# Mutating a minibinder against a bacterial SET domain

The binder covered a patch of a bacterial SET domain-containing protein where short helices met nonpolar strand residues, with loops along one edge offering backbone groups for hydrogen bonding. The design had 65 residues in three helices. All structures and mutation effects described here were computed rather than measured.

Target: MISNESDARFYVAKSTIKGAGKGLFAKIAIAKGDKLEVLGVLVPAKSLADRCTTYADAYKFRIGKYLLIPTGLGGIANHCDTPNAKKIIKGSRVYLSALRDINKGEEVLYIYGAYAQKRFLKG

Starting binder: QSAKELREELIKRNFGKIKREFKKDGLTITEEEIVSFLENGPRGLPFTPENQYKLAKLLKIIAAL

Predicted structure:
């Protein structure tokens, strides 16, 4: 059985973003360039699995004609226009990578992908 | 057809299979848990290793339909 909570560098707590609920936080200092893999399940875009899962599209990561539907820590991270992390896609894997040093206790924040930004920007 | 209607139809048609697949791993799952997982993902139920495993297993079962 594979545990999705195995990364001790992070913890889950109430987000600093109003209305976001849970957020992802650094338990220790995270160096610029360090990565957290976004674990999840790949499903075809527009498939039954995609269409019946309604948690915000910002928590699904598009990879070509597939979506990575996150199941672990990487799916808890919230969006901010002034982020400290970025999305990196390598093949079928997704990572959140630190844009700068992230201090202990700081919330991990990134910018959503193009689909989520389109929805976010237009209302 | 709304996501809610799709979830309801999915559960109606597949809950027996989903329960049997979960039982193979010594796990249970309820219709309410399925709705919460599909509606809220990793945010919907307590963020525990068991719930993360259950969410992933549920998605894999659905993807194989």
């Amino acid at each position: 059985m594979i545990s999705n909570e195995s990364d001790a560098r992070f913890y889950v707590a109430k987000s600093t973003i109003k209305g976001a609920g849970k957020g992802l936080f650094a338990k220790i200092a995270i160096a610029k360039g360090d990565k957290l893999e976004v674990l999840g399940v790949l499903v075809p875009a527009k498939s039954l699995a995609d269409r019946c899962t309604t948690y915000a599209d910002a928590y699904k990561f598009r990879i070509g004609k597939y979506l990575l539907i996150p199941t672990g820590l990487g799916g808890i991270a919230n969006h901010c226009d002034t982020p400290n992390a970025k999305k990196i896609i390598k093949g079928s894997r997704v990572y959140l990578s630190a844009l700068r040093d992230i201090n202990k206790g700081e919330e991990v924040l990134y910018i959503y992908g193009a689909y989520a930004q389109k929805r976010f920007l237009k209302g | 057809q709304s996501a809610k209607e799709l979830r309801e139809e999915l559960i109606k048609r597949n809950f027996g299979k989903i329960k049997r697949e979960f039982k193979k791993d010594g796990l249970t799952i309820t219709e309410e848990e399925i709705v919460s997982f599909l509606e809220n993902g990793p945010r919907g139920l307590p963020f525990t290793p068991e719930n993360q495993y259950k969410l992933a297993k549920l998605l894999k079962i659905i993807a194989a339909l």

Each mutant was compared with its parent, the best design up to that point.

## 1. R43H/P49F

Binder loop residue R43 hydrogen-bonded to target A20, K22, Y59, I76 and N78, while binder P49 touched target E5. With R43H/P49F in place, the binder was predicted to match the parent, which was kept. H43 retained only target K22 and I76, and F49 added target S6. Either the arginine's network mattered little or new packing compensated.

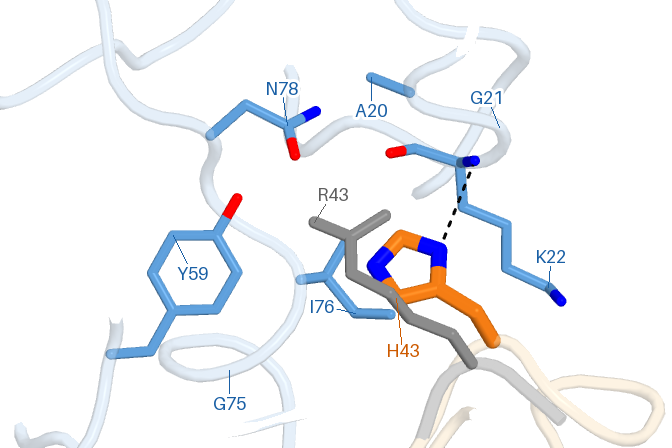
R43H near target K22, Y59, I76 and N78, with the old side chain gray, the new one orange and target residues blue. The close-ups each come from a single predicted structure, whose polar contacts are dashed; the text goes by what most predictions agree on, which may be fewer bonds.

## 2. R7E/L10F

In the binder's first helix, R7 packed on target C52 and hydrogen-bonded to T54, and L10 rested on target L48. The change hurt predicted binding and was dropped. E7 had no stable contact, while F10 still met target L48. The lost arginine contacts or the bulkier ring could have been responsible.

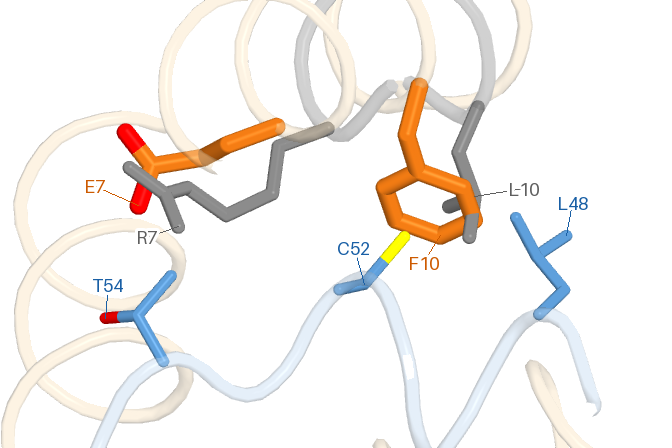
R7E and L10F beside target L48, C52 and T54.

## 3. E39S/L59N

Binder E39, in the second helix, used its backbone to bond with target T54 and Y55. Binder L59, in the third, packed on target V41 and I69. The mutant lost predicted affinity and was discarded. S39 kept both bonds, but N59 lost target I69, suggesting that a polar amide suited this nonpolar patch poorly.

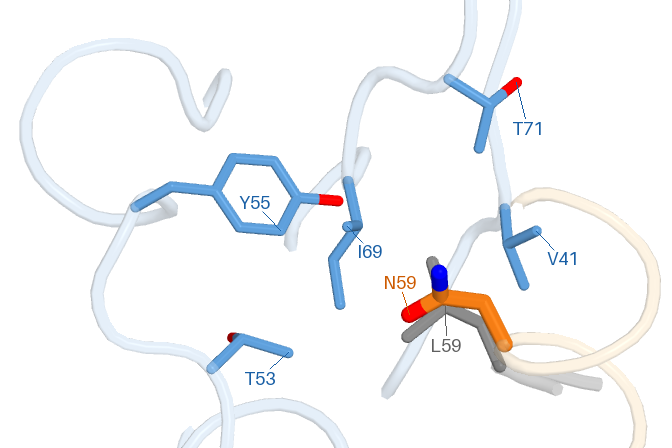
L59N among target V41, T53 and I69.

## 4. L55F

L55, in the binder's third helix, touched only target T71. With L55F in place, the binder outperformed the parent in the prediction and replaced it. F55 kept that contact and reached target Y55 and I69. The broader ring probably covered nonpolar surface that leucine had left open.

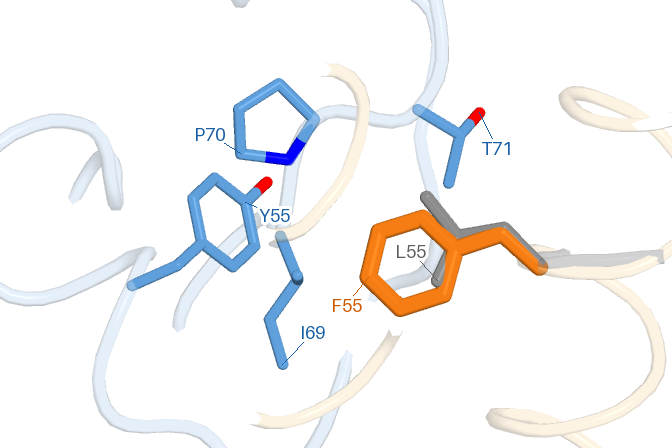
L55F beside target Y55, I69 and T71.

## 5. P42L/A63N

Binder loop residue P42 packed on target Y55 and I76, and A63, late in the third helix, had no lasting contact. The change helped predicted binding, and both mutations were carried forward. L42 packed on target T71 and G72 and made a backbone hydrogen bond to target K22, while N63 met target V43. Removing proline may have let the loop settle better, though either mutation could have supplied the gain.

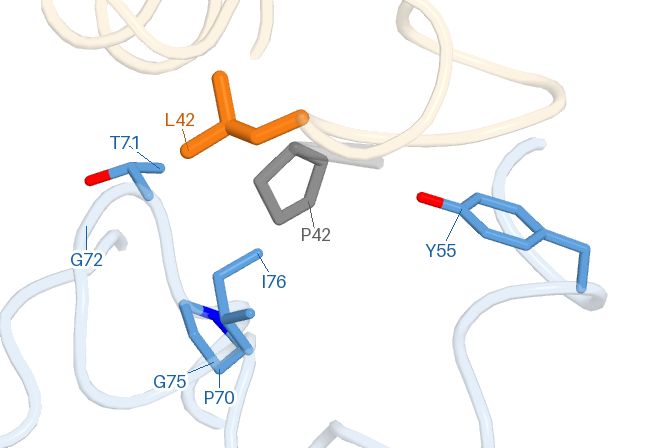
P42L near target Y55, T71, G72 and I76.

## 6. A3S

A3, near the binder's N-terminus, rested against target T54. The mutant kept its predicted affinity, and the parent stood. S3 hydrogen-bonded to target T54 and the R51 backbone. These bonds may simply have replaced ones to water.

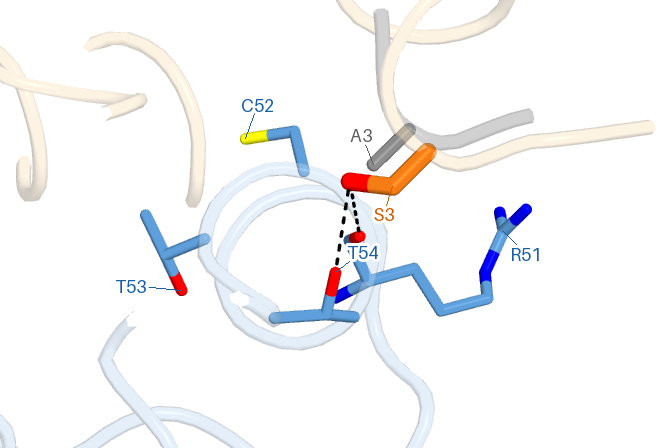
A3S beside target R51 and T54.

## 7. T28E/L42P

Binder loop residue T28 had no regular contact, whereas binder L42 met target K22, T71 and G72. With T28E/L42P in place, the binder was predicted to underperform the parent, which remained. E28 also stayed clear of the target. P42 shifted to target G75 and I76 and lost the K22 bond. Proline's rigid backbone was the likelier cause, although it was not tested alone.

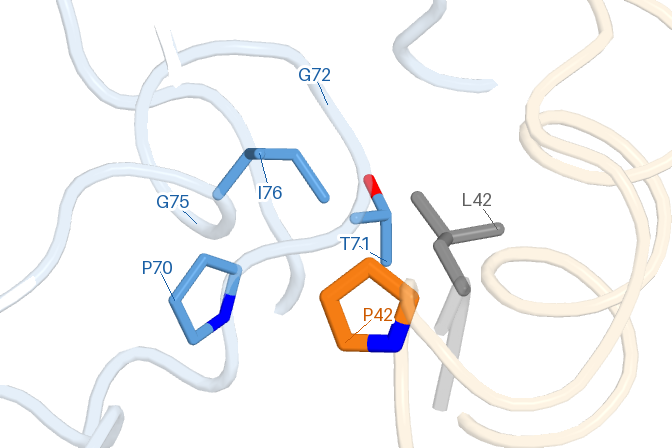
L42P near target T71, G72, G75 and I76.

## 8. L42F/R43Y

Binder L42 touched target K22, T71 and G72, and binder R43 bonded to target A20, K22, G75, I76 and N78. The change was neutral for predicted binding and was not adopted. F42 packed on target T71 and I76, and Y43 only on target Y55. New backbone bonds from binder L38 and E39 to target Y55 and T54 may have offset the losses.

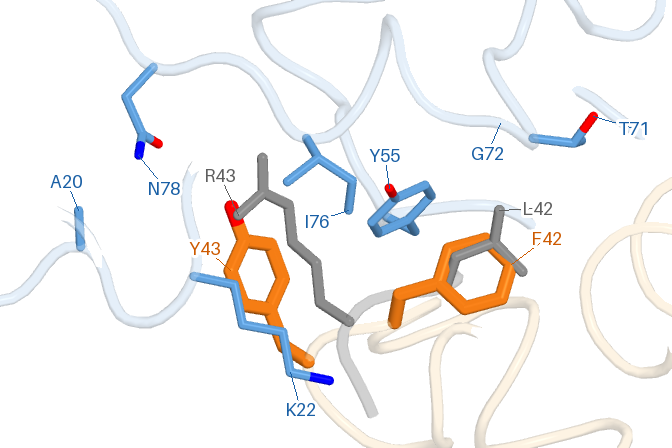
L42F and R43Y near target K22, Y55, T71 and I76.

## 9. R7M/L59F

Binder R7 packed on target C52 and bonded to its backbone, while binder L59 lay on target V41 and I69. The mutant lost predicted affinity and was set aside. M7 only grazed target C52, and F59 added target A49 and T53. The ring may have crowded its site, or the lost hydrogen bond may have mattered.

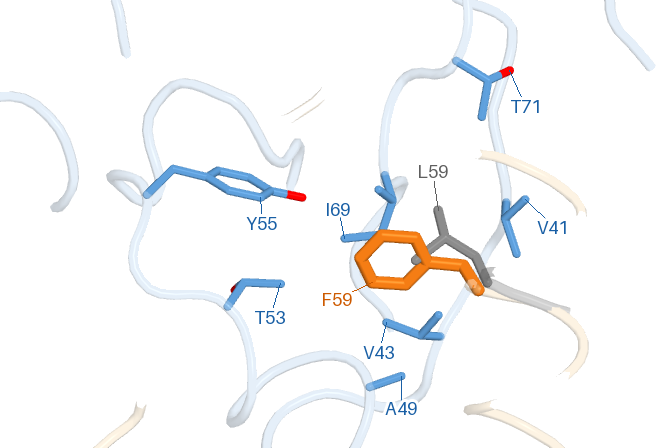
L59F among target V41, A49, T53 and I69.

## 10. E32K

E32, in the binder's second helix, made no persistent contact. With E32K in place, the binder was predicted to equal the parent, which was retained. K32 was likewise out of reach, probably leaving the charge reversal little to act on.

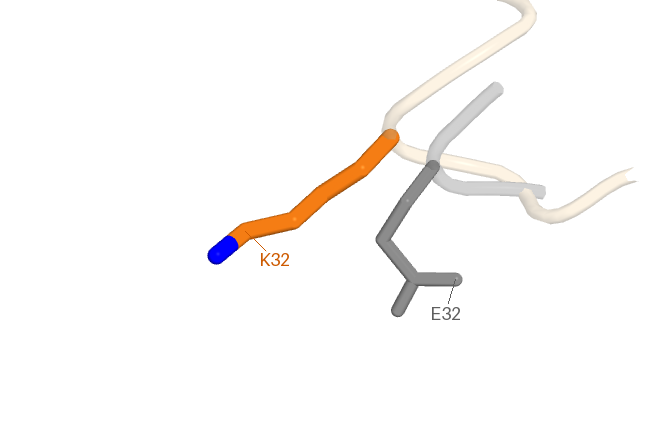
E32K, with no target residue close enough to be drawn.

## 11. R7E/F47I

Binder R7 engaged target C52, and binder loop residue F47 packed on target V12, G72, L73 and I76. The change left predicted binding about level and was not kept. E7 scarcely reached target C52, while I47 met target V12, K22 and I76. A smaller hydrophobe apparently sufficed here. The tolerance of R7E also shifted suspicion in mutant 2 toward L10F, although the parents differed.

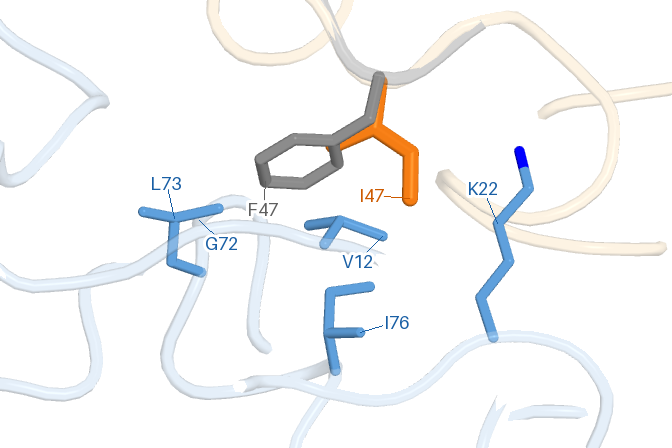
F47I among target V12, K22, L73 and I76.

## 12. E39P/L59R

In this parent, binder E39 only brushed target Y55, and binder L59 packed on target V41 and I69. The mutant suffered a large loss of predicted affinity and was dropped. P39 made only glancing contacts. R59 kept both of leucine's partners and bonded to the target A49 backbone, but binder I62 lost target L48. Burying a charge was probably costly, and proline may have disturbed the second helix.

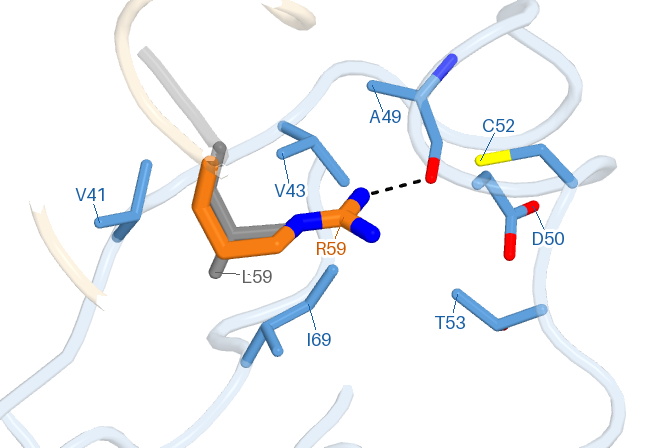
L59R among target V41, A49 and I69.

## 13. K60L

K60, in the binder's third helix, leaned on target V41. With K60L in place, the binder performed like the parent in the prediction and did not replace it. L60 touched the same valine, suggesting that lysine's aliphatic stem already provided the useful packing.

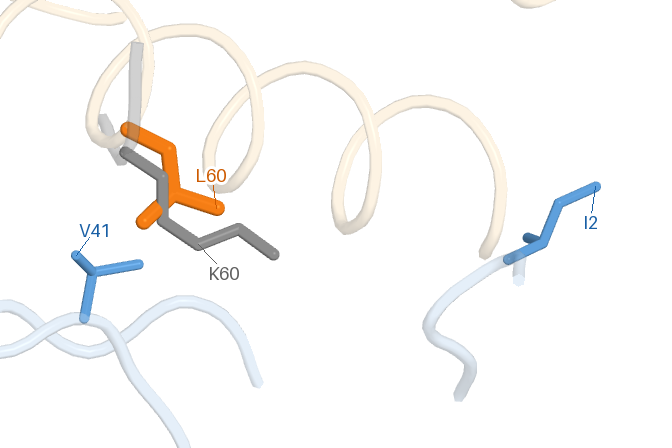
K60L near target I2 and V41.

## 14. L10F/I62Y

Binder L10 and I62 both packed on target L48, with I62 also touching target A49. The change weakened predicted binding and was discarded. Both rings kept those partners, and Y62 added target C52. The contacts did not explain the loss, though two aromatics may have crowded this spot.

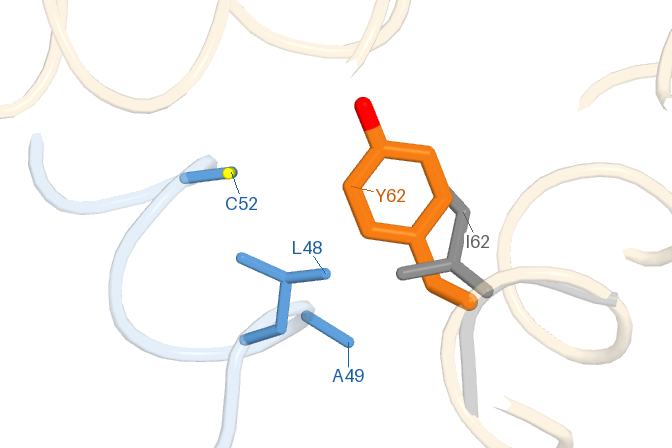
I62Y beside target L48, A49 and C52.

## 15. L10D/R43K

Binder L10 covered target L48, and binder R43 bonded to target A20, K22, G75, I76 and N78. The mutant's predicted affinity fell sharply, so the parent stayed. D10 hardly reached target L48, whereas K43 preserved most of the arginine's bonds. Since position 43 had accepted larger changes, the likelier cause was a short, charged side chain replacing nonpolar packing.

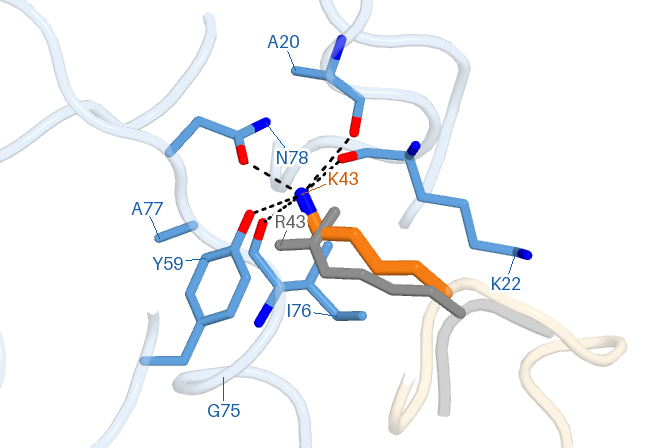
R43K near target A20, K22, Y59, I76 and N78.

## 16. F47L/L59W

Binder F47 packed on target V12, G72, L73 and I76, and binder L59 on target V41 and I69. With F47L/L59W in place, the binder was predicted to fall far short of the parent, which was kept. L47 retained only target V12. W59 spread onto target A49, C52 and T53, while binder I62 lost target L48. The indole may have displaced its neighbors, with thinner loop packing adding to the cost.

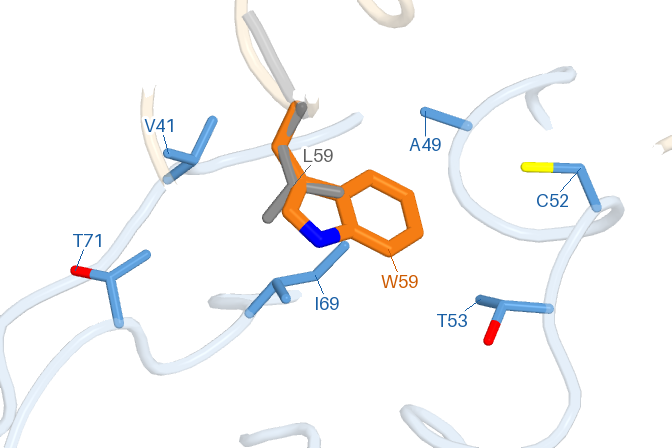
L59W among target V41, A49, C52, T53 and I69.

## The best design and what the target favored

The best design was mutant 5, carrying P42L/L55F/A63N. It was predicted to bind far better than the starting binder, with a confidently modelled interface.

Final binder: QSAKELREELIKRNFGKIKREFKKDGLTITEEEIVSFLENGLRGLPFTPENQYKFAKLLKIINAL

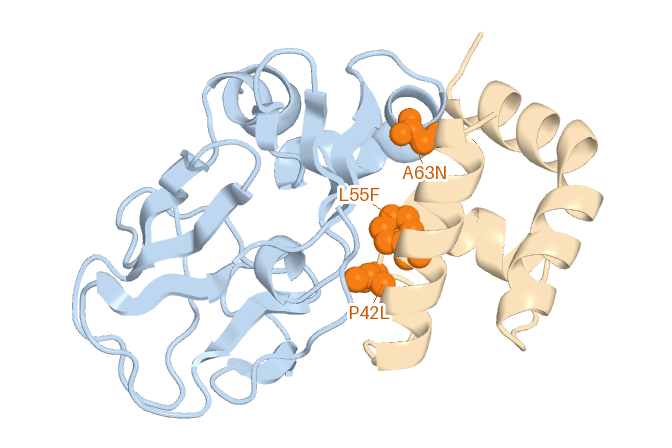
The final complex, with the target pale blue, the binder pale orange and the side chains that differ from the start shown as orange spheres.

The predictions favored nonpolar side chains sized to their sites. Phenylalanine at binder position 55, against target I69 and T71, gave the only gain traceable to one mutation. Leucine was favored at binder 59, on target V41 and I69, and at binder 10, on target L48. Every mutant with a polar, charged or aromatic replacement at either position fared worse, though each carried a second mutation. Binder I62 completed the packing on target L48 and A49, and its one replacement, tyrosine, came in a losing pair.

In the binder's loop, the predictions favored leucine at 42, gained together with N63, and tolerated phenylalanine there alongside R43Y. They also accepted phenylalanine or isoleucine at 47, facing target V12 and I76. Binder R43 could be replaced in paired mutants despite its many hydrogen bonds, and single changes at binder 3, 32 and 60 made little difference. The predictions argued for avoiding proline at binder 42, and charge or extra bulk at binder 10 and 59.